Interviewer: How does a nanobody grip a helical surface where small alanines and greasy leucines lie among polar and charged side chains? Our target is an antitoxin Xre-like helix-turn-helix domain-containing protein from Leisingera sp.

The target sequence is: MTVDEDELRAIMGAVQRLFALWQLTDEQSAVLLGVTEKTWVRFRSGDHDGPIAADIWKRAANLLSIHASLQVLIGKPQCLKWIHRPNSAPMFAGQSALNTMIDGGLPAIERVKEYLQAELAQ

The starting nanobody is: QVQLQESGGGLVQPGGSLRLSCAASGSISYFLDMGWYRQAPGKQREPVAISQLFGPPQYAEPVKGRFTISRDNAQNKVYLQMNSLKPEDTAVYYCWLLIIDELYASWGQGTQVTVSS

This is the structural model for those sequences.
Amino acid sequence: MTVDEDELRAIMGAVQRLFALWQLTDEQSAVLLGVTEKTWVRFRSGDHDGPIAADIWKRAANLLSIHASLQVLIGKPQCLKWIHRPNSAPMFAGQSALNTMIDGGLPAIERVKEYLQAELAQ
Amino acid sequence: QVQLQESGGGLVQPGGSLRLSCAASGSISYFLDMGWYRQAPGKQREPVAISQLFGPPQYAEPVKGRFTISRDNAQNKVYLQMNSLKPEDTAVYYCWLLIIDELYASWGQGTQVTVSS
């Protein structure tokens, strides 16, 4: 699947705003997107005209989908707090979803998205 | 602000087909995820079909093989083709979409689908 440059720019800008709402540090943000902290700081300052690897924008898109699912499941403002809370569900095993995703990268981000979509089914 | 309007619901016999449409209006740049949910009387809202930006569509188990989600980004529309309808599909069907710029899912007002002899 191809994503045009304007769509990609919109996705990356939206994830920047999401990370601010989630109150992530620059270190957490960089790890979650799979970039260096230096690259994240340039991105956050508006310097993101270079090519962006598919892994990075897939992470961004999946994180935005996670946020959308949370808004449906639990609404504002709780949708912004959920990713920080320890979670006893088996896939989190007492870790927060945020730490699960930081530790597991894109596959973990995809699993969290799938978990939330399954919760919507219930 | 984005507003969603569902259409295409109605009364149909078992085995029949319906095509739901959802039109989005307002300031829209790009869609990320889109979907259809339904709520039967006395039950919780449940997902039916989700169109993802990356990857294949996802369908709830009871509708797999019978329902098809599609999207028309140029016209800001999402569709749900419903074939081989069963009485268990009777519900109010809601569309929703995530607008990248708003970090929000917007919901439609719903359209009634009734499958009955």

Designer: Every structure and outcome here is a model's prediction, not an experimental finding. Numbering runs sequentially along each chain, with no antibody scheme. Edits are always to the binder, and each design is built on and compared with the running best.

Interviewer: What happens with Y30E, Q58R and L103T?

Designer: The design underperforms in silico. It gives up a CDR1 tyrosine lying against target D6, E7 and A10, and a CDR3 leucine against target A14, R17 and L18. Losing that nonpolar surface may hurt, but there is no reliable pose to show which edit matters.

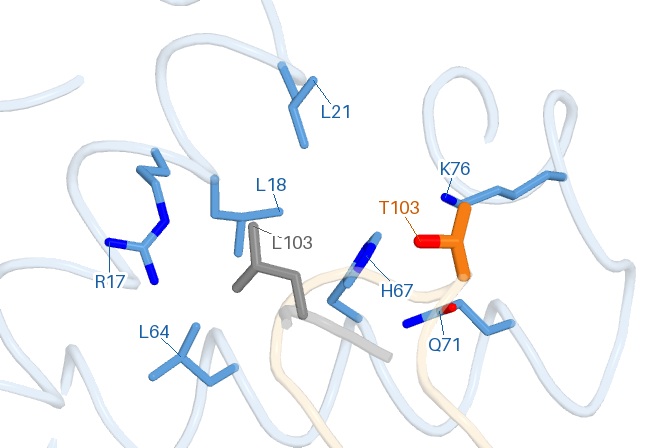
L103T is overlaid on the earlier pose near target R17, L18 and H67, with the old side chain gray, the new orange and target residues blue. Dashes in these pictures mark polar contacts in a single prediction; the text counts only contacts that most of the models share.

Interviewer: And L32R with L103R?

Designer: Predicted binding is weaker, and the binder's placement is again uncertain. Binder L32 normally rests on target A61 and L64, so both edits put charge where leucines meet largely nonpolar surface, which is probably costly.

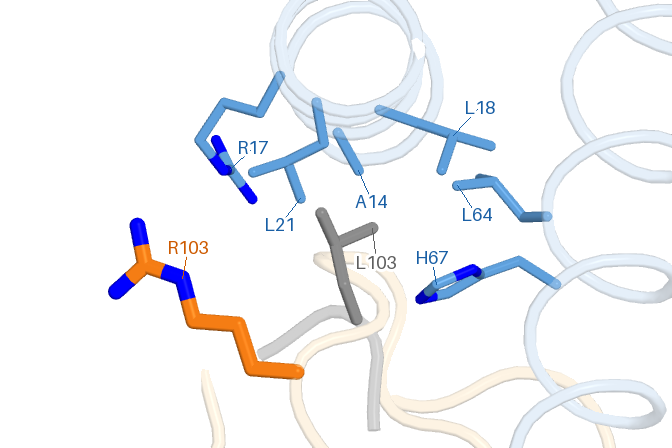
L103R is overlaid on the earlier pose near target A14, R17 and L18.

Interviewer: What about F54L, G55N, Y104E and A105L?

Designer: This design outperforms the start by a wide margin in silico and becomes the running best. In CDR2, L54 trades target M1 and V3 for W57 and K58, while N55 adds a hydrogen bond to target K113. In CDR3, E104 forms a salt bridge with target K76, which tyrosine only grazed. L105 reaches well beyond alanine, covering target A68, Q71 and V72, and its backbone bonds to Q71. Charge pairing and fuller packing plausibly help, though no edit is isolated.

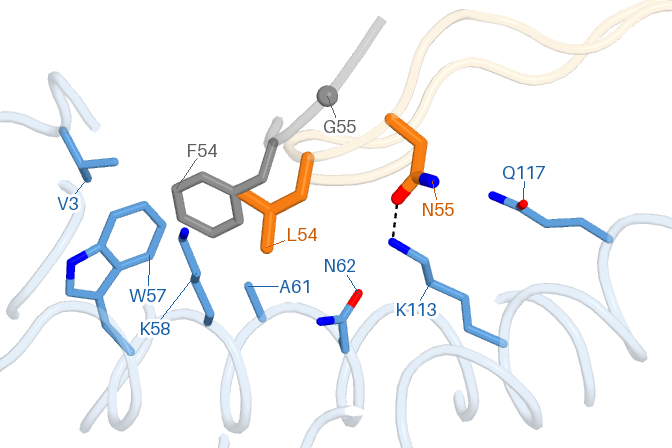
F54L and G55N appear beside target W57, K58, A61 and K113.

Interviewer: How does Y30L fare?

Designer: It is predicted to be neutral and is not kept. Leucine still touches target E7 and exchanges A10 for I11, apparently an even trade.

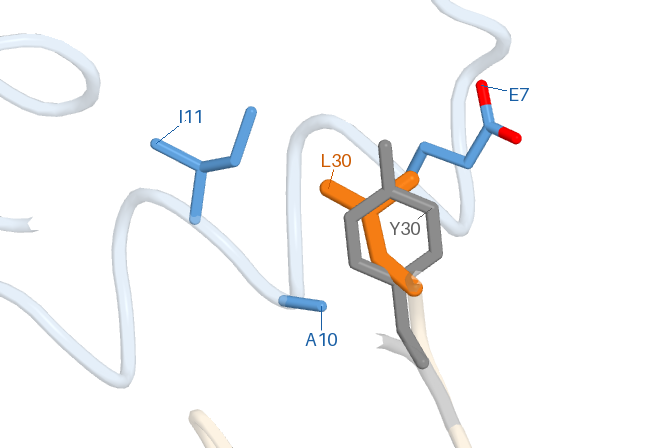
Y30L is shown with target E7, A10 and I11.

Interviewer: And Q52Y?

Designer: Predicted binding is about the same, so glutamine stays. Its hydrogen bonds to target S69 and Q117 give way to ring packing against Q117 and L120, which may compensate.

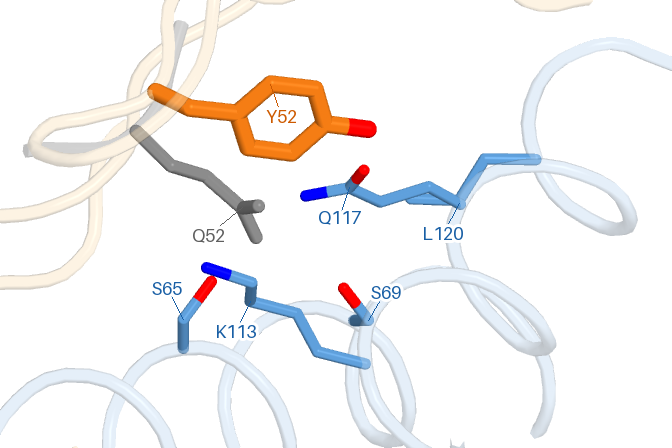
Q52Y appears with target S69, Q117 and L120.

Interviewer: What do D33G and N55S do?

Designer: Together they are neutral in silico, and neither is carried forward. Glycine drops the CDR1 aspartate's hydrogen bond to target S65 and its packing on S65 and A68. Serine keeps the bond to target K113 and adds one to Q117.

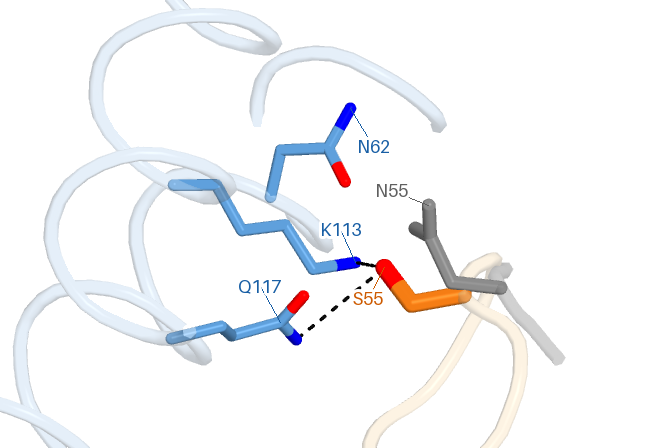
N55S is shown near target N62, K113 and Q117.

Interviewer: And D33G paired with L105A?

Designer: That pair is predicted to be deleterious. Alanine retains the backbone bond to target Q71 but no longer covers A68, Q71 and V72. Since D33G is tolerated alongside N55S, the missing leucine is the likelier cause.

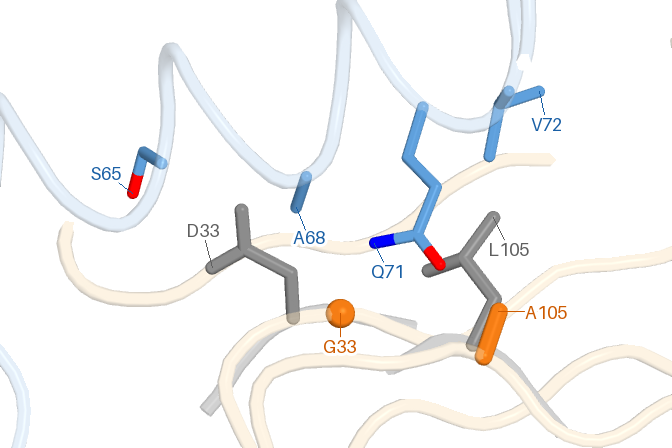
L105A and D33G appear with target S65, A68, Q71 and V72.

Interviewer: What about L105I?

Designer: It is level with the running best in silico, so leucine remains. Isoleucine covers the same target residues and keeps the backbone bond, suggesting that aliphatic bulk matters more here than branching.

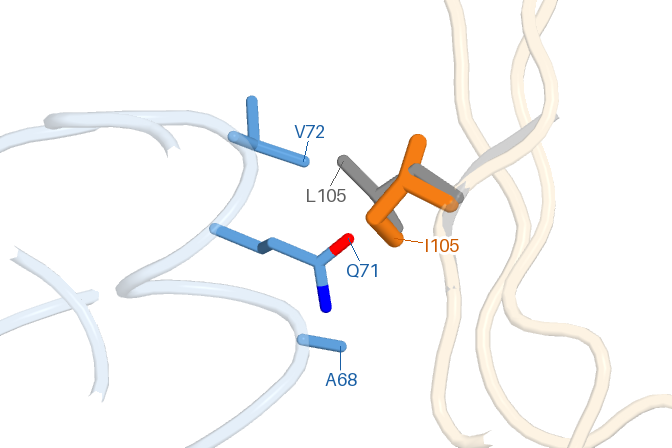
L105I is drawn beside target A68, Q71 and V72.

Interviewer: How do D33N, Q52Y, L98F and I100D fare together?

Designer: They are predicted to diminish binding. N33 and Y52 retain hydrogen bonds to target S65 and S69, respectively, and F98 extends to target L64 and H67. D100, however, loses isoleucine's contact with target I11 and A14. A carboxylate on that nonpolar patch is a reasonable suspect, though the other edits may contribute.

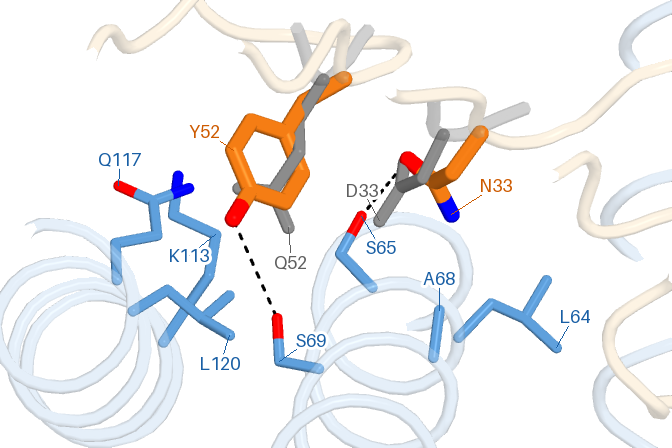
Q52Y and D33N appear near target S65, A68, S69 and Q117.

Interviewer: And L103S, E104D and L105M?

Designer: Predicted binding is far weaker, with no dependable pose. In the running best, this stretch lies across target R17, L18, L21, H67, A68 and V72 and pairs with K76. Serine removes hydrophobic bulk and aspartate shortens the acid's reach, either of which could loosen the loop's hold.

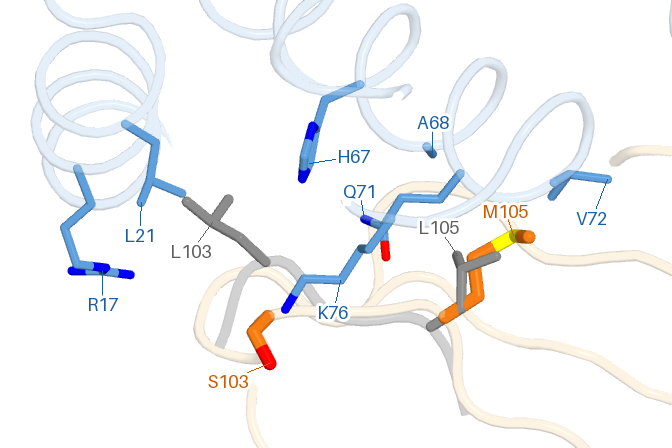
L103S and L105M are overlaid on the earlier pose near target L21, H67, Q71 and V72.

Interviewer: What of Q52H, L53V, L54V and L98Y?

Designer: The set is predicted to be neutral and is left behind. H52 still bonds to target Q117, position 53 stays marginal, and V54 keeps target W57 while losing K58 and A61. Y98 gains target L64 and a hydrogen bond to H67 as binder L103 lets go of that histidine. Gains and losses seem to cancel.

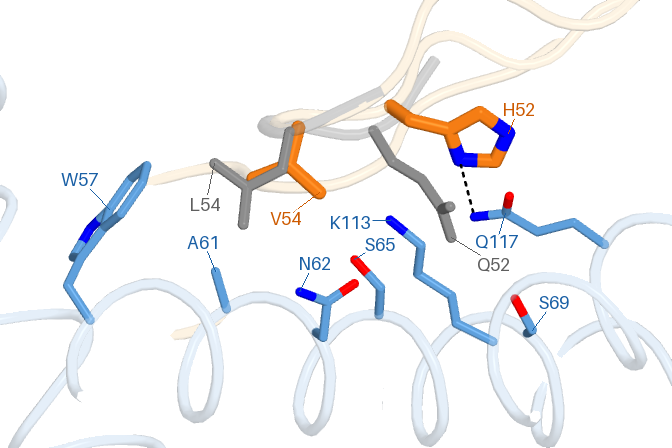
L54V and Q52H are shown with target W57, A61, S69 and Q117.

Interviewer: How about W96L, L98P, I100W and L103N?

Designer: The design badly underperforms in silico and cannot be placed with confidence. The original side chains meet target V72, A68, I11 and L18, respectively, among other residues. Proline may distort CDR3, tryptophan may crowd it, and asparagine seems a poor substitute for leucine, but their effects cannot be separated.

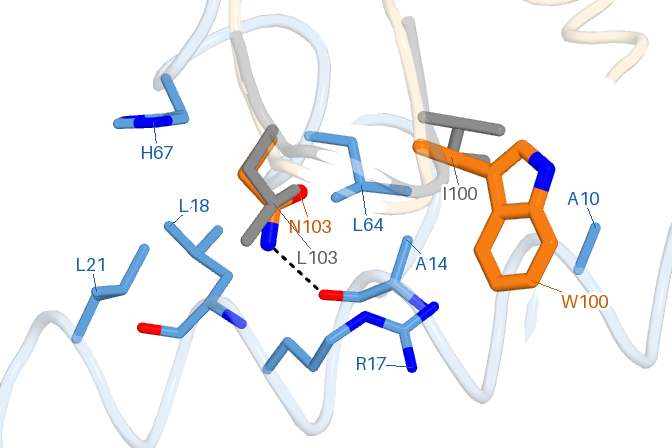
L103N and I100W appear near target A10, A14, R17 and L18.

Interviewer: And M34A alone?

Designer: It is predicted to boost binding and joins the running best. Neither side chain makes lasting contact with the target. Binder L103 gains target A14, but the contacts do not really explain the result.

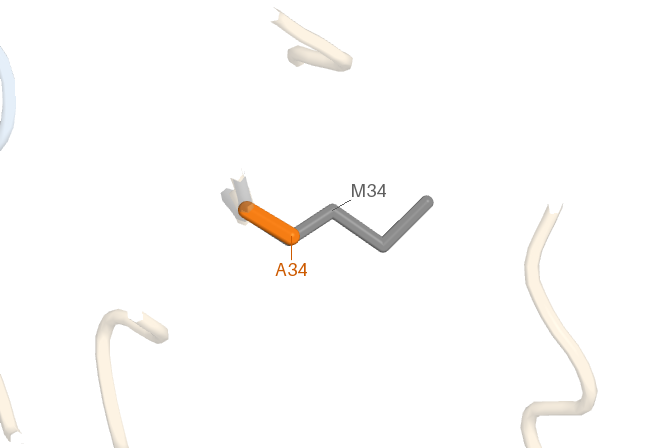
M34A is shown with no target residue close enough to draw.

Interviewer: What does Y30I do?

Designer: It is inferior by the score. In the running best, tyrosine both touches and hydrogen-bonds to target E7, whereas isoleucine only touches it. Binder Q52 also loses bonds to target S65 and S69, so the cost may be partly indirect.

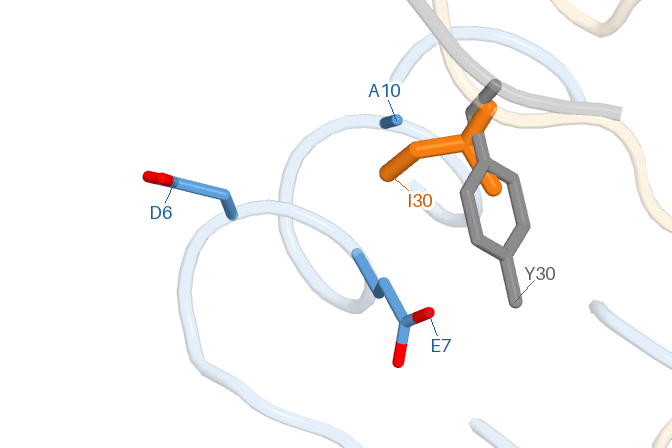
Y30I is drawn with target D6, E7 and A10.

Interviewer: And L32M, D33G and L105E?

Designer: These are predicted to be strongly deleterious. M32 exchanges target I11 for A68, and G33 gives up target S65. E105 merely brushes target Q71, losing leucine's packing and backbone bond. A charge probably suits the target's A68 and V72 patch poorly, although this edit is not isolated.

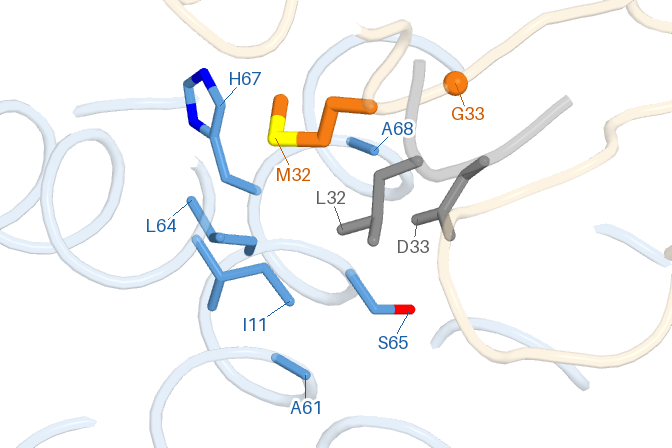
L32M and D33G appear beside target I11, L64, S65 and A68.

Interviewer: What about D33G, Q58R and L98I?

Designer: Predicted binding is stronger, and all three enter the running best. Where glutamine only skimmed target Q117, R58 lies against it and forms a salt bridge with target E114. I98 keeps target A68 and adds Q71, while G33 again releases S65. The new charge pair is a plausible contributor, but Q58R also appears in the first design, so it guarantees nothing.

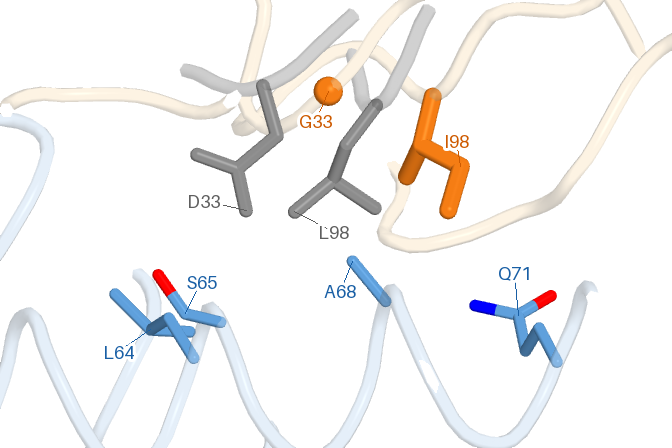
L98I and D33G are shown near target S65, A68 and Q71.

Interviewer: How does Y30I fare with I99L?

Designer: The pair is predicted to be beneficial and gives the new running best. I30 keeps only target E7, shedding tyrosine's hydrogen bonds and its contact with D6 and A10. Position 99 has no steady target contact before or after. Binder N55 gains a bond to target S65, but the contacts explain little. Because Y30I alone underperforms earlier, I99L or the changed background may make the difference.

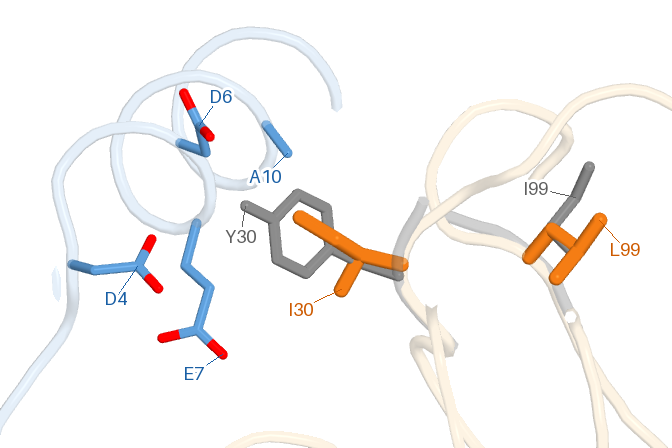
Y30I and I99L appear with target D4, D6, E7 and A10.

Interviewer: And N55F, I100T and L103Y?

Designer: They are predicted to diminish binding sharply. F55 replaces hydrogen bonds to target S65 and K113 with packing, and T100 loses its hold on target A10, I11 and A14. Y103 touches more of the target but loses the backbone bond to H67. The added aromatic contact apparently cannot repay those losses.

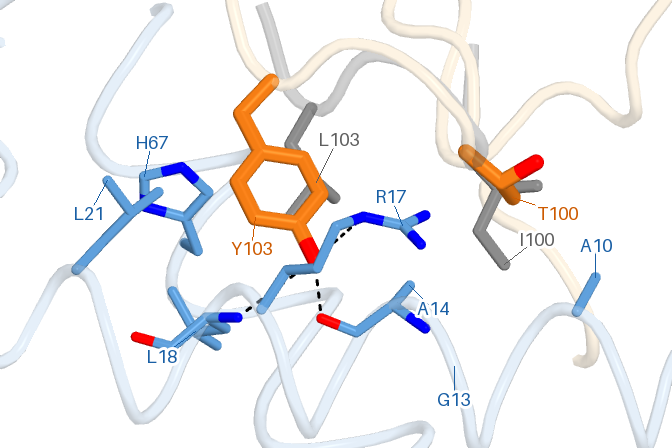
L103Y and I100T are drawn near target A10, A14, R17, L18 and H67.

Interviewer: Which design is best overall?

Designer: The one carrying Y30I, D33G, M34A, F54L, G55N, Q58R, L98I, I99L, Y104E and A105L. It far outperforms the start in silico, and its interface is confidently modelled.

Its sequence is: QVQLQESGGGLVQPGGSLRLSCAASGSISIFLGAGWYRQAPGKQREPVAISQLLNPPRYAEPVKGRFTISRDNAQNKVYLQMNSLKPEDTAVYYCWLILIDELELSWGQGTQVTVSS

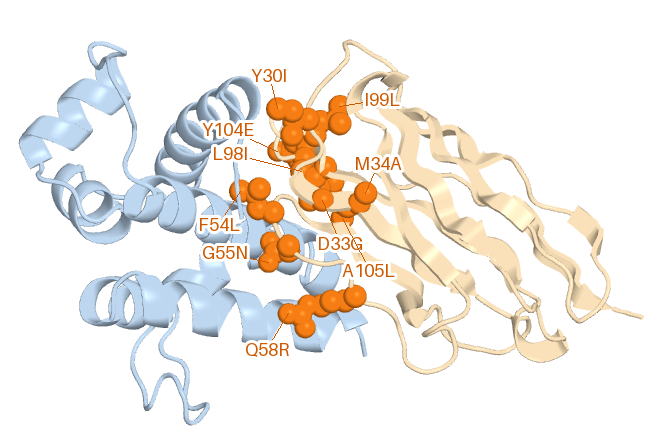
The whole final complex has the target in pale blue, the binder in pale orange and side chains that differ from the start as orange spheres.

Interviewer: So what does this target want from a binder?

Designer: The predictions favor aliphatic CDR3 side chains along the helices: I100 on target A10, I11 and A14, L103 on target R17 and L18, and leucine or isoleucine at 105 over target Q71 and V72. Backbone hydrogen bonds to target H67 and Q71 accompany that packing, while binder L32 and I98 cover target A68.

Around this core they favor polar partners: E104 for target K76, R58 for target E114, and a small hydrogen-bonding residue at 55 for target K113. Binder position 52 is more forgiving, 33 can do without a side chain, and 30 appears to depend on context.

They disfavor designs that put charge at binder positions 32, 100, 103 or 105, or shrink 105 to alanine. Every design replacing L103 underperforms in silico, though always with other edits present, so keeping that leucine is the cautious choice.